The binder covers a mixed surface on the pyridoxamine 5'-phosphate oxidase N-terminal domain-containing protein: a proline-rich loop, a loop bearing methionine and tryptophan, the positively charged start of a helix, and neighbouring strands.

Target sequence: MAKWEQFSAEAPELAEAVKARFTATKHHVMATLRADGSPRVSGTEVDFFGPDLIMGSMWQARKALDLRRDGRVAIHANPGDGTMAGGDGKISGVAVEVVDKEELAAFVDDRHPPEPFHLFRIDLREAVLTSVDHERNLMIVELWRPGRPVQRTERT

Starting minibinder, 91 residues: LKPPDEYDSAEEAFRAVAEAAVDVAKEEGLSDDELEKEFQRKAGQFMLEVEAALAAGGTGKFLNPEELELFREMLDDDWTIEAYLRDLFNR

Predicted structure:
């Protein structure tokens, strides 16, 4: 599992920038897969808990049932008002549900709703930040994948 | 809250759960975050009751696949839920 801690260790500046996008607002847009493979989008919250990026869901919500069936997920940080302050961040990976009650208890303290609920850890496969360098008038795309150096592309 | 088989629609059931959470929040002076957690608790418990009713062979206007799917969609979007709870609290 490629946890957020691995991303932070391998690409500390990019991880900080992407984390800033996911903490600048409370709600983000998540894409999951329906049973027929077609996409679904939903509003979601994420949280950084220990080494993990996690996501919770109300019991039996459609997004949670999608992820139980097929954990492939993408989350786009809230784009805000379109000013692109701090860039435009997103991640993709595989959501892995936490089902063991003792393991759930380790996360719960003041972050979990009362039972029942769904909780997922994100196994990261890709993170992207798209930004603008205003001084040079360039668009910058930064891509991270586990165990690989950050790929940086600049465009006019 | 009524038993799940006594609701006529997903909308009626969702509103009932939200109103029950708002009533607690007003009685106990809950913050916005505490109201959201209270709704999550009541909605989760309600869905356990739905599961139990279906396992027992229960039926009803709300207890059918189409209405239950709509109810699950109403649980899906965290933004909408928070906005709905705030509006209901401020009535």
């Amino acid at each position: 599992m490629a946890k957020w801690e691995q991303f932070s260790a391998e690409a500390p500046e990019l991880a900080e920038a992407v984390k800033a996008r996911f903490t600048a607002t409370k709600h983000h847009v998540m894409a999951t897969l329906r049973a027929d493979g077609s996409p679904r989008v939903s509003g979601t919250e994420v949280d950084f808990f220990g080494p993990d990026l996690i996501m919770g869901s109300m019991w039996q919500a459609r997004k949670a049932l999608d992820l139980r069936r097929d954990g492939r997920v993408a989350i786009h940080a809230n784009p805000g008002d379109g000013t692109m302050a701090g860039g435009d961040g997103k991640i993709s990976g595989v959501a892995v549900e936490v089902v063991d009650k003792e393991e759930l208890a380790a996360f719960v303290d003041d972050r979990h709703p009362p039972e029942p609920f769904h909780l997922f850890r994100i196994d990261l496969r890709e993170a992207v930040l798209t930004s603008v360098d205003h001084e040079r008038n360039l668009m910058i795309v930064e891509l991270w994948r586990p165990g690989r150096p950050v790929q940086r592309t600049e465009r006019t | 809250l009524k038993p799940p088989d006594e609701y006529d629609s997903a909308e009626e059931a969702f509103r009932a759960v939200a109103e029950a959470a708002v009533d607690v929040a007003k009685e106990e002076g809950l913050s916005d975050d505490e109201l959201e957690k209270e709704f999550q608790r009541k909605a989760g418990q309600f869905m356990l009751e739905v599961e139990a009713a279906l396992a027992a062979g229960g039926t009803g206007k709300f207890l059918n696949p189409e209405e239950l799917e709509l109810f699950r969609e109403m649980l899906d979007d965290d933004w909408t839920i928070e906005a709905y709870l705030r509006d209901l609290f401020n009535r």

All structures and binding outcomes here are computed, not measured. Each candidate carries mutations made to the incumbent, the best binder so far.

## Candidate 1

Is the D78->G variant a stronger binder than the starting design?

Result: No, it is predicted to be about equivalent and is not kept. In binder helix 4, D78 packs against target G43 and forms a salt bridge with target K63, but lies near the like-charged target E45. Glycine removes both attraction and repulsion, which may cancel out.

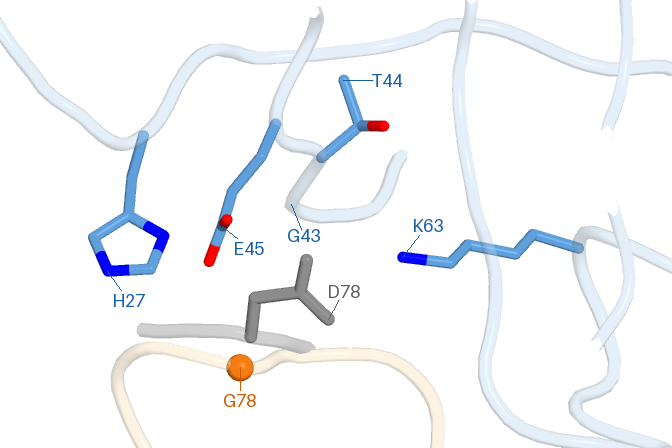
D78->G near target H27, G43, E45 and K63, with the old side chain gray, the new residue orange and the target blue. These views use one predicted model apiece and draw its polar contacts as dashes; the description keeps to bonds found in a majority of the models.

## Candidate 2

Can R72->Q with D78->G out-bind the incumbent?

Result: No, it roughly ties in the model, so the incumbent stays. In binder helix 3, glutamine keeps arginine's hydrogen bond to the target Q60 backbone and its contact with target R62, but stops packing against Q60. Binder G78 only grazes target H27.

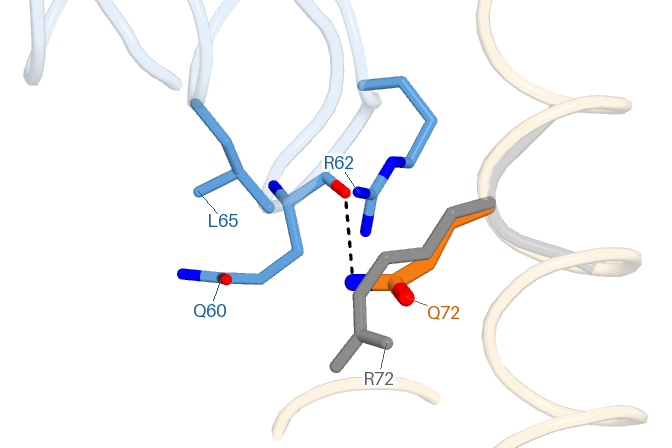
R72->Q beside target Q60, R62 and L65.

## Candidate 3

Does D77->A damage binding?

Result: It does; predicted binding suffers. Binder D77, in the loop between helices 3 and 4, only brushes target G43. With alanine, however, binder neighbours L75, D76 and D78 all lose contacts, suggesting that aspartate helps shape this turn.

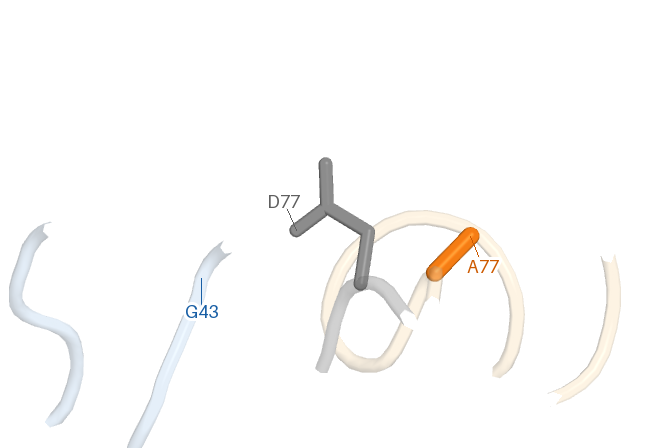
D77->A beside target G43.

## Candidate 4

How would L48->F change the interaction?

Result: It is expected to weaken it. In binder helix 2, leucine rests against target P116. Phenylalanine gives that up and scarcely reaches target W59, so shape seems to matter more here than hydrophobic bulk.

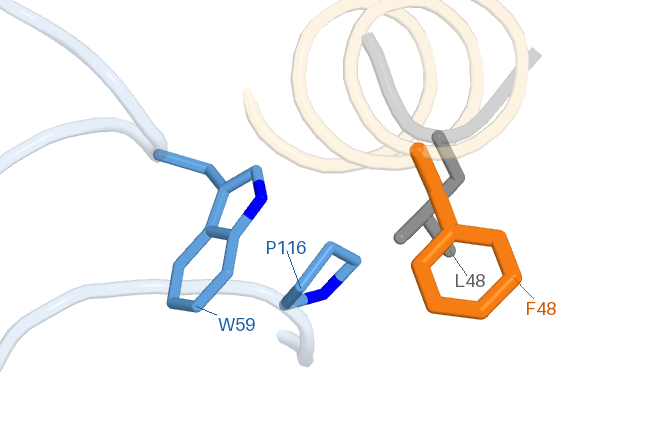
L48->F with target W59 and P116.

## Candidate 5

Is the F89->R variant a stronger binder than the incumbent?

Result: No, computed binding is about the same, and the starting design remains. Neither side chain has a lasting target contact from this spot in binder helix 4, which probably explains the tolerance.

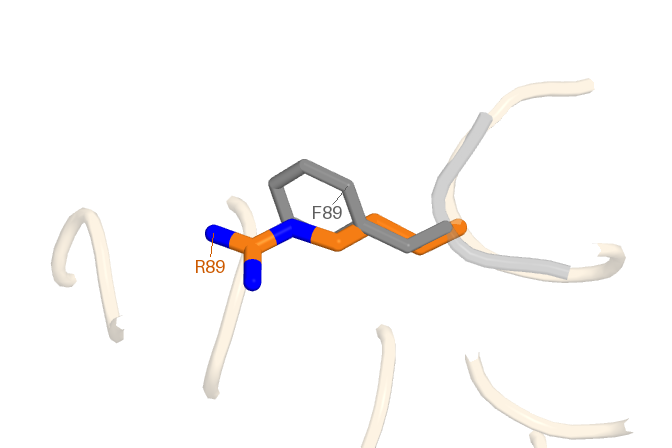
F89->R, with no target residue close enough to draw.

## Candidate 6

Can the K37->Y variant out-bind the incumbent?

Result: Yes, it is predicted to, and it becomes the incumbent. In binder helix 2, lysine hydrogen-bonds to the target D110 backbone. Tyrosine instead lies against target P113 and P114, while binder Q40 gains packing and a hydrogen bond with P114. Aromatic rings pair well with prolines, a plausible source of the gain.

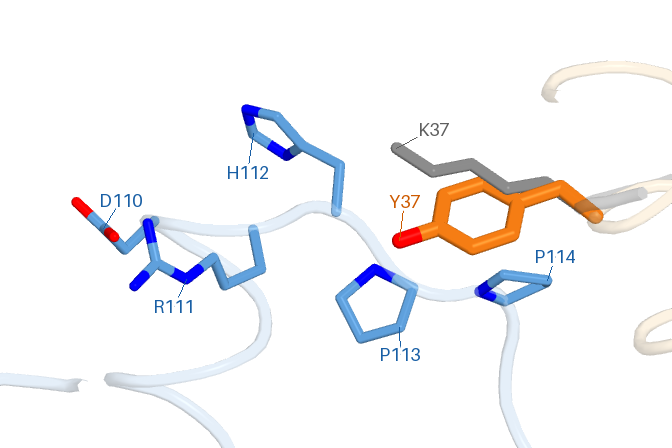
K37->Y beside target D110 through P114.

## Candidate 7

Does Y37->R harm binding?

Result: It does; modelled binding declines, so tyrosine stays. Arginine turns to target D110, as lysine does, abandoning the prolines, and binder Q40 loses its hydrogen bond to target P114. This loop appears to prefer a ring to a flexible positive side chain.

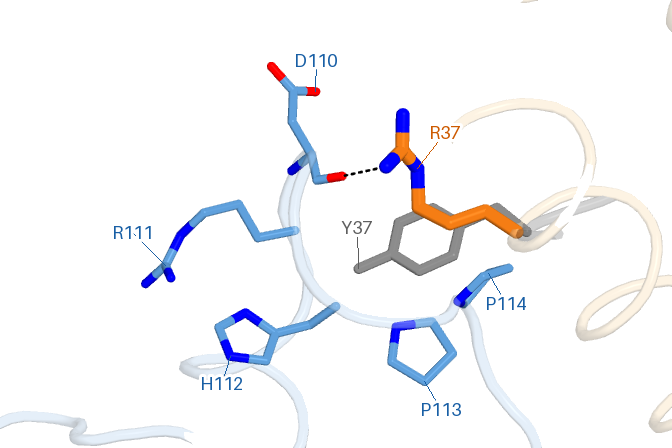
Y37->R beside target D110 through P114.

## Candidate 8

How would P3->K with R72->Q change the interaction?

Result: The pair is predicted to strengthen it, and both are carried forward. Binder position 3, in a loop, has no stable target contact either way. Binder Q72 removes a positive charge beside target R62 and forms a backbone hydrogen bond with it, while binder L75 regains contact with target M58. Reduced repulsion may help, but this candidate cannot separate the mutations.

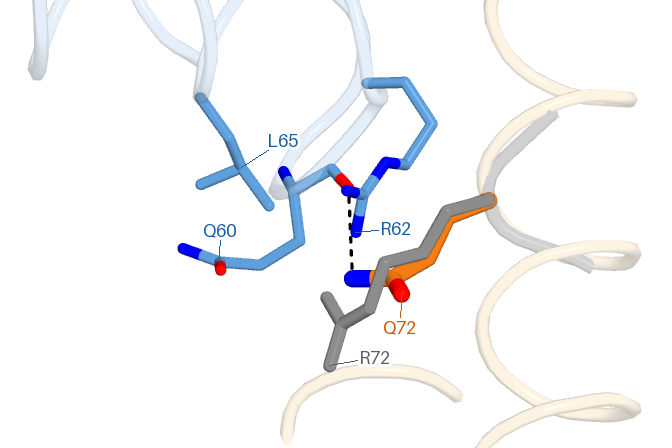
R72->Q with target Q60, R62 and L65.

## Candidate 9

Does E69->W with I81->D make a stronger binder than the incumbent?

Result: No, it is predicted to be far weaker. In the incumbent, E69 of helix 3 leans on target R62, and I81 of helix 4 skims target M58. The variant cannot be placed reliably on the target, so contacts cannot show which mutation is responsible.

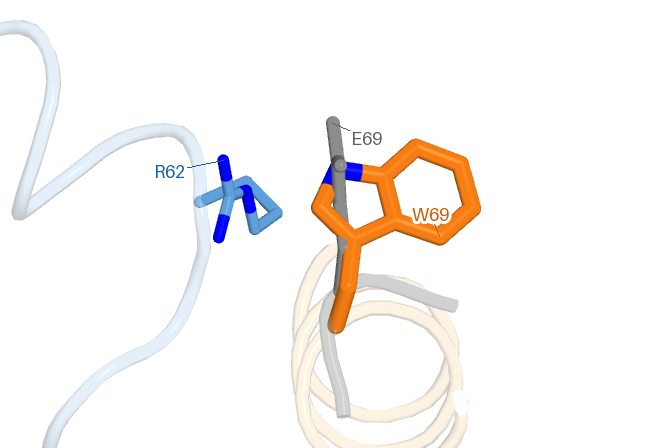
E69->W near target R62.

## Candidate 10

Can E51->R with D76->A out-bind the incumbent?

Result: No, it falls far short in the model, and its binding position is uncertain. Binder E51 in helix 2 hydrogen-bonds to target W59, and binder D76 in helix 3 to the backbone of target R62 and K63. Aspartate suits the exposed amides at such a helix start, but either mutation could cause the drop.

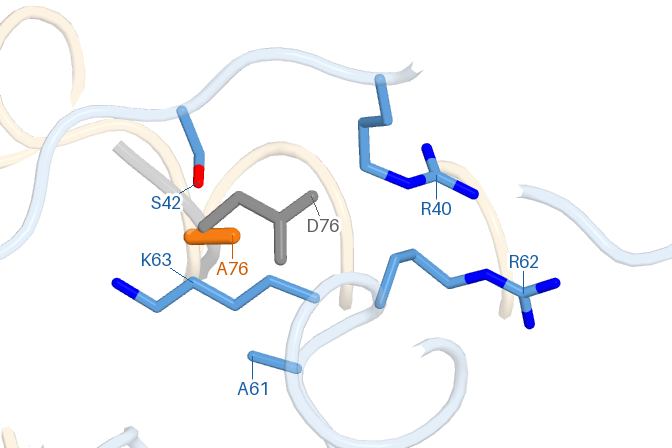
D76->A, laid onto the earlier design's pose, near target R40, S42, R62 and K63.

## Candidate 11

Does Q72->R with W79->S damage binding?

Result: It does; computed binding suffers. In binder helix 4, tryptophan spreads across target H27, H28 and V29, whereas serine reaches only H27. Binder R72 adds packing but returns positive charge to the vicinity of target R62. Either change may contribute.

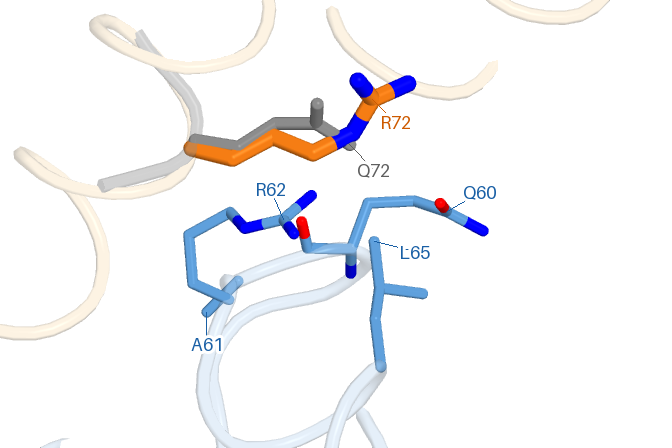
Q72->R among target Q60, A61, R62 and L65.

## Candidate 12

How would E51->Y change the interaction?

Result: It is expected to weaken it greatly. Tyrosine replaces the glutamate that hydrogen-bonds to target W59, and no dependable arrangement of the complex emerges. Losing that acceptor or adding a bulky ring could be the cause.

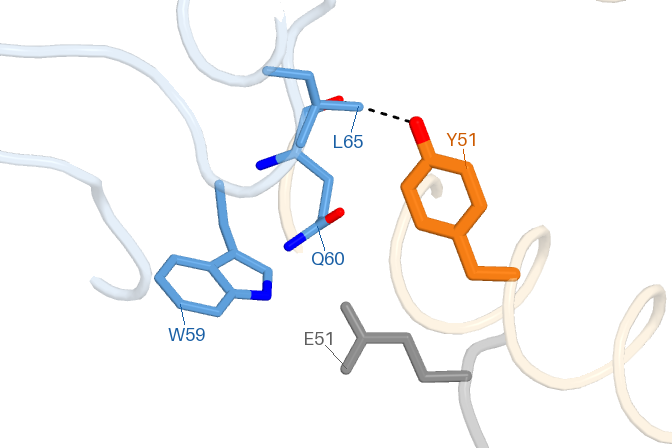
E51->Y near target W59, Q60 and L65.

## Candidate 13

Is the L75->T variant a stronger binder than the incumbent?

Result: No, predicted binding is far weaker. In binder helix 3, leucine spans target M58 and A61, while the shorter, polar threonine meets only M58. Binder Q40 and Q72 also lose hydrogen bonds, suggesting that leucine helps seat both helices.

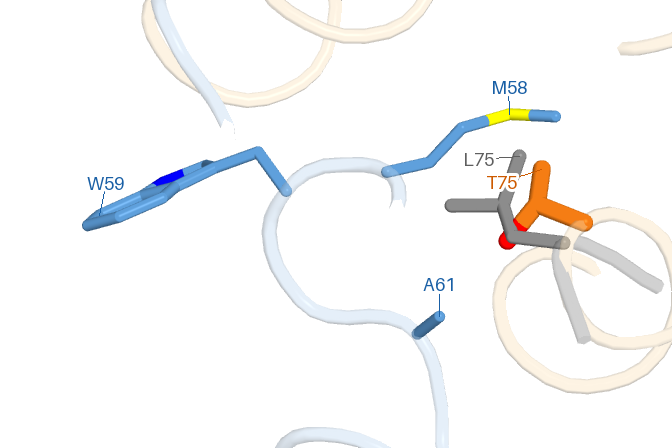
L75->T with target M58, W59 and A61.

## Candidate 14

Can the T80->Q variant out-bind the incumbent?

Result: Yes, in the model it can, and it takes over as incumbent. Neither residue steadily touches the target from this position in binder helix 4. Binder D76 gains a salt bridge with target R40 and binder D78 loses packing with target G43, but the contacts offer no direct explanation.

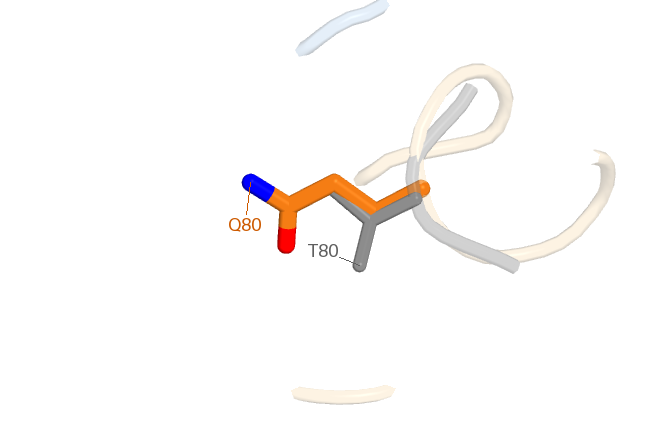
T80->Q, with no target residue near enough to show.

## Candidate 15

Does D77->V harm binding?

Result: It does; predicted binding suffers badly. The incumbent's D77 hydrogen-bonds to the target G43 backbone. Valine loses that link, and binder Y37 and Q40 lose contacts around the target's proline-rich loop. As with alanine, a nonpolar residue may unsettle the turn.

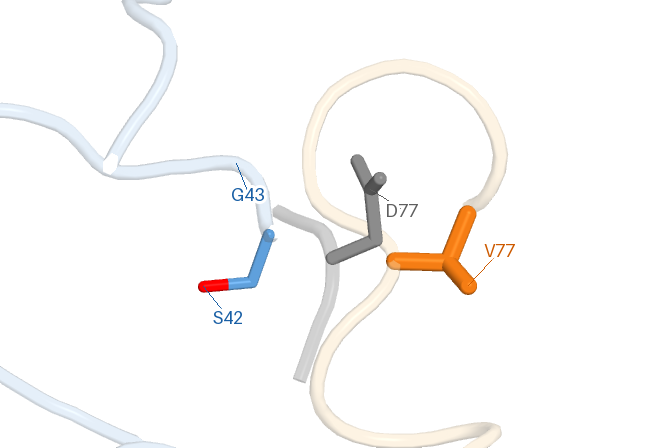
D77->V beside target S42 and G43.

## Candidate 16

How would L75->V change the interaction?

Result: It is predicted to weaken it sharply. Like threonine, valine keeps target M58 but misses target A61, and binder Q40 and Q72 again lose hydrogen bonds. Since valine is nonpolar, leucine's reach and shape probably matter beyond hydrophobicity alone.

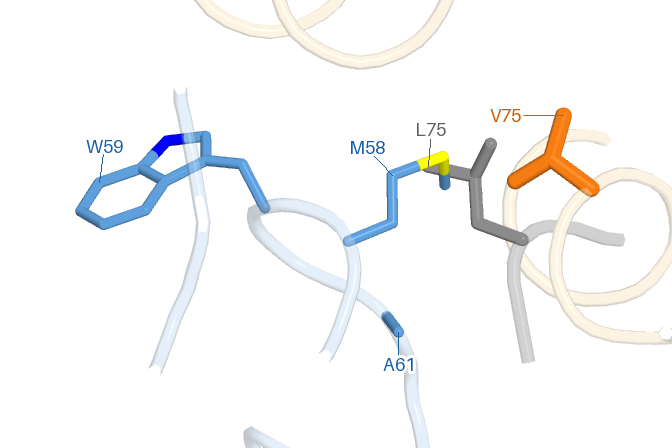
L75->V with target M58, W59 and A61.

## Candidate 17

Is the Q72->R variant a stronger binder than the incumbent?

Result: No, it is modelled as weaker, so glutamine stays. Arginine touches target Q60 and R62 without glutamine's hydrogen bonds, and binder L75 and D76 lose contact with target M58 and R40, respectively. This isolates a benefit of glutamine here, perhaps from avoiding repulsion, although candidate 2's tie suggests it depends on the surrounding sequence.

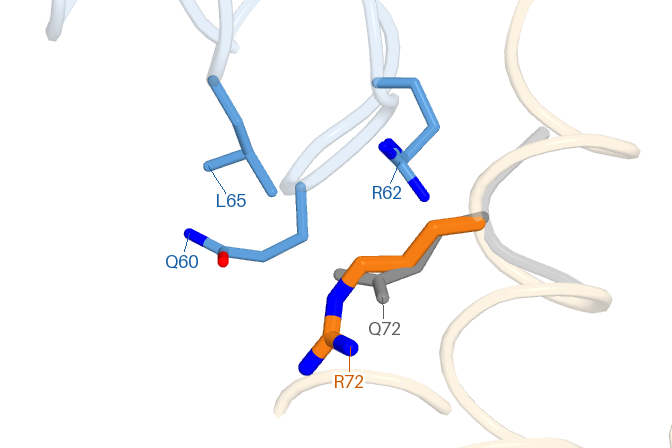
Q72->R beside target Q60, R62 and L65.

## The final design

The best design is candidate 14, carrying P3->K, K37->Y, R72->Q and T80->Q. It is predicted to bind far better than the start, with a confidently modelled interface.

Final sequence: LKKPDEYDSAEEAFRAVAEAAVDVAKEEGLSDDELEYEFQRKAGQFMLEVEAALAAGGTGKFLNPEELELFQEMLDDDWQIEAYLRDLFNR

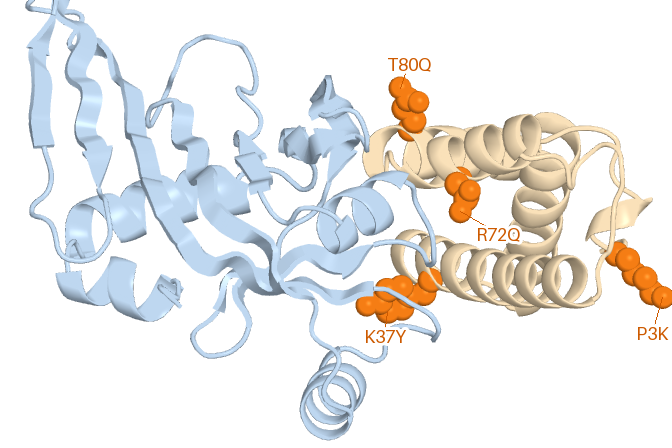
The final complex, with the target pale blue, the binder pale orange and side chains that differ from the start as orange spheres.

## What this target wants

In binder helix 2, the predictions favor tyrosine at 37 against the target's prolines, leucine at 48 against target P116, and glutamate at 51 bonding to target W59. In helix 3, they favor neutral glutamine at 72 beside target R62 and leucine at 75 across target M58 and A61, followed by aspartate at loop position 77.

Binder D76 and W79 also look worth keeping, though each is changed only alongside another mutation. Glutamine at binder position 80 is favored for unclear reasons, while 78 tolerates glycine and 89 arginine.

The predictions argue against giving the binder positive side chains at 37 or 72, aromatic bulk at 48 or 51, short branched residues at 75, or nonpolar ones at 77.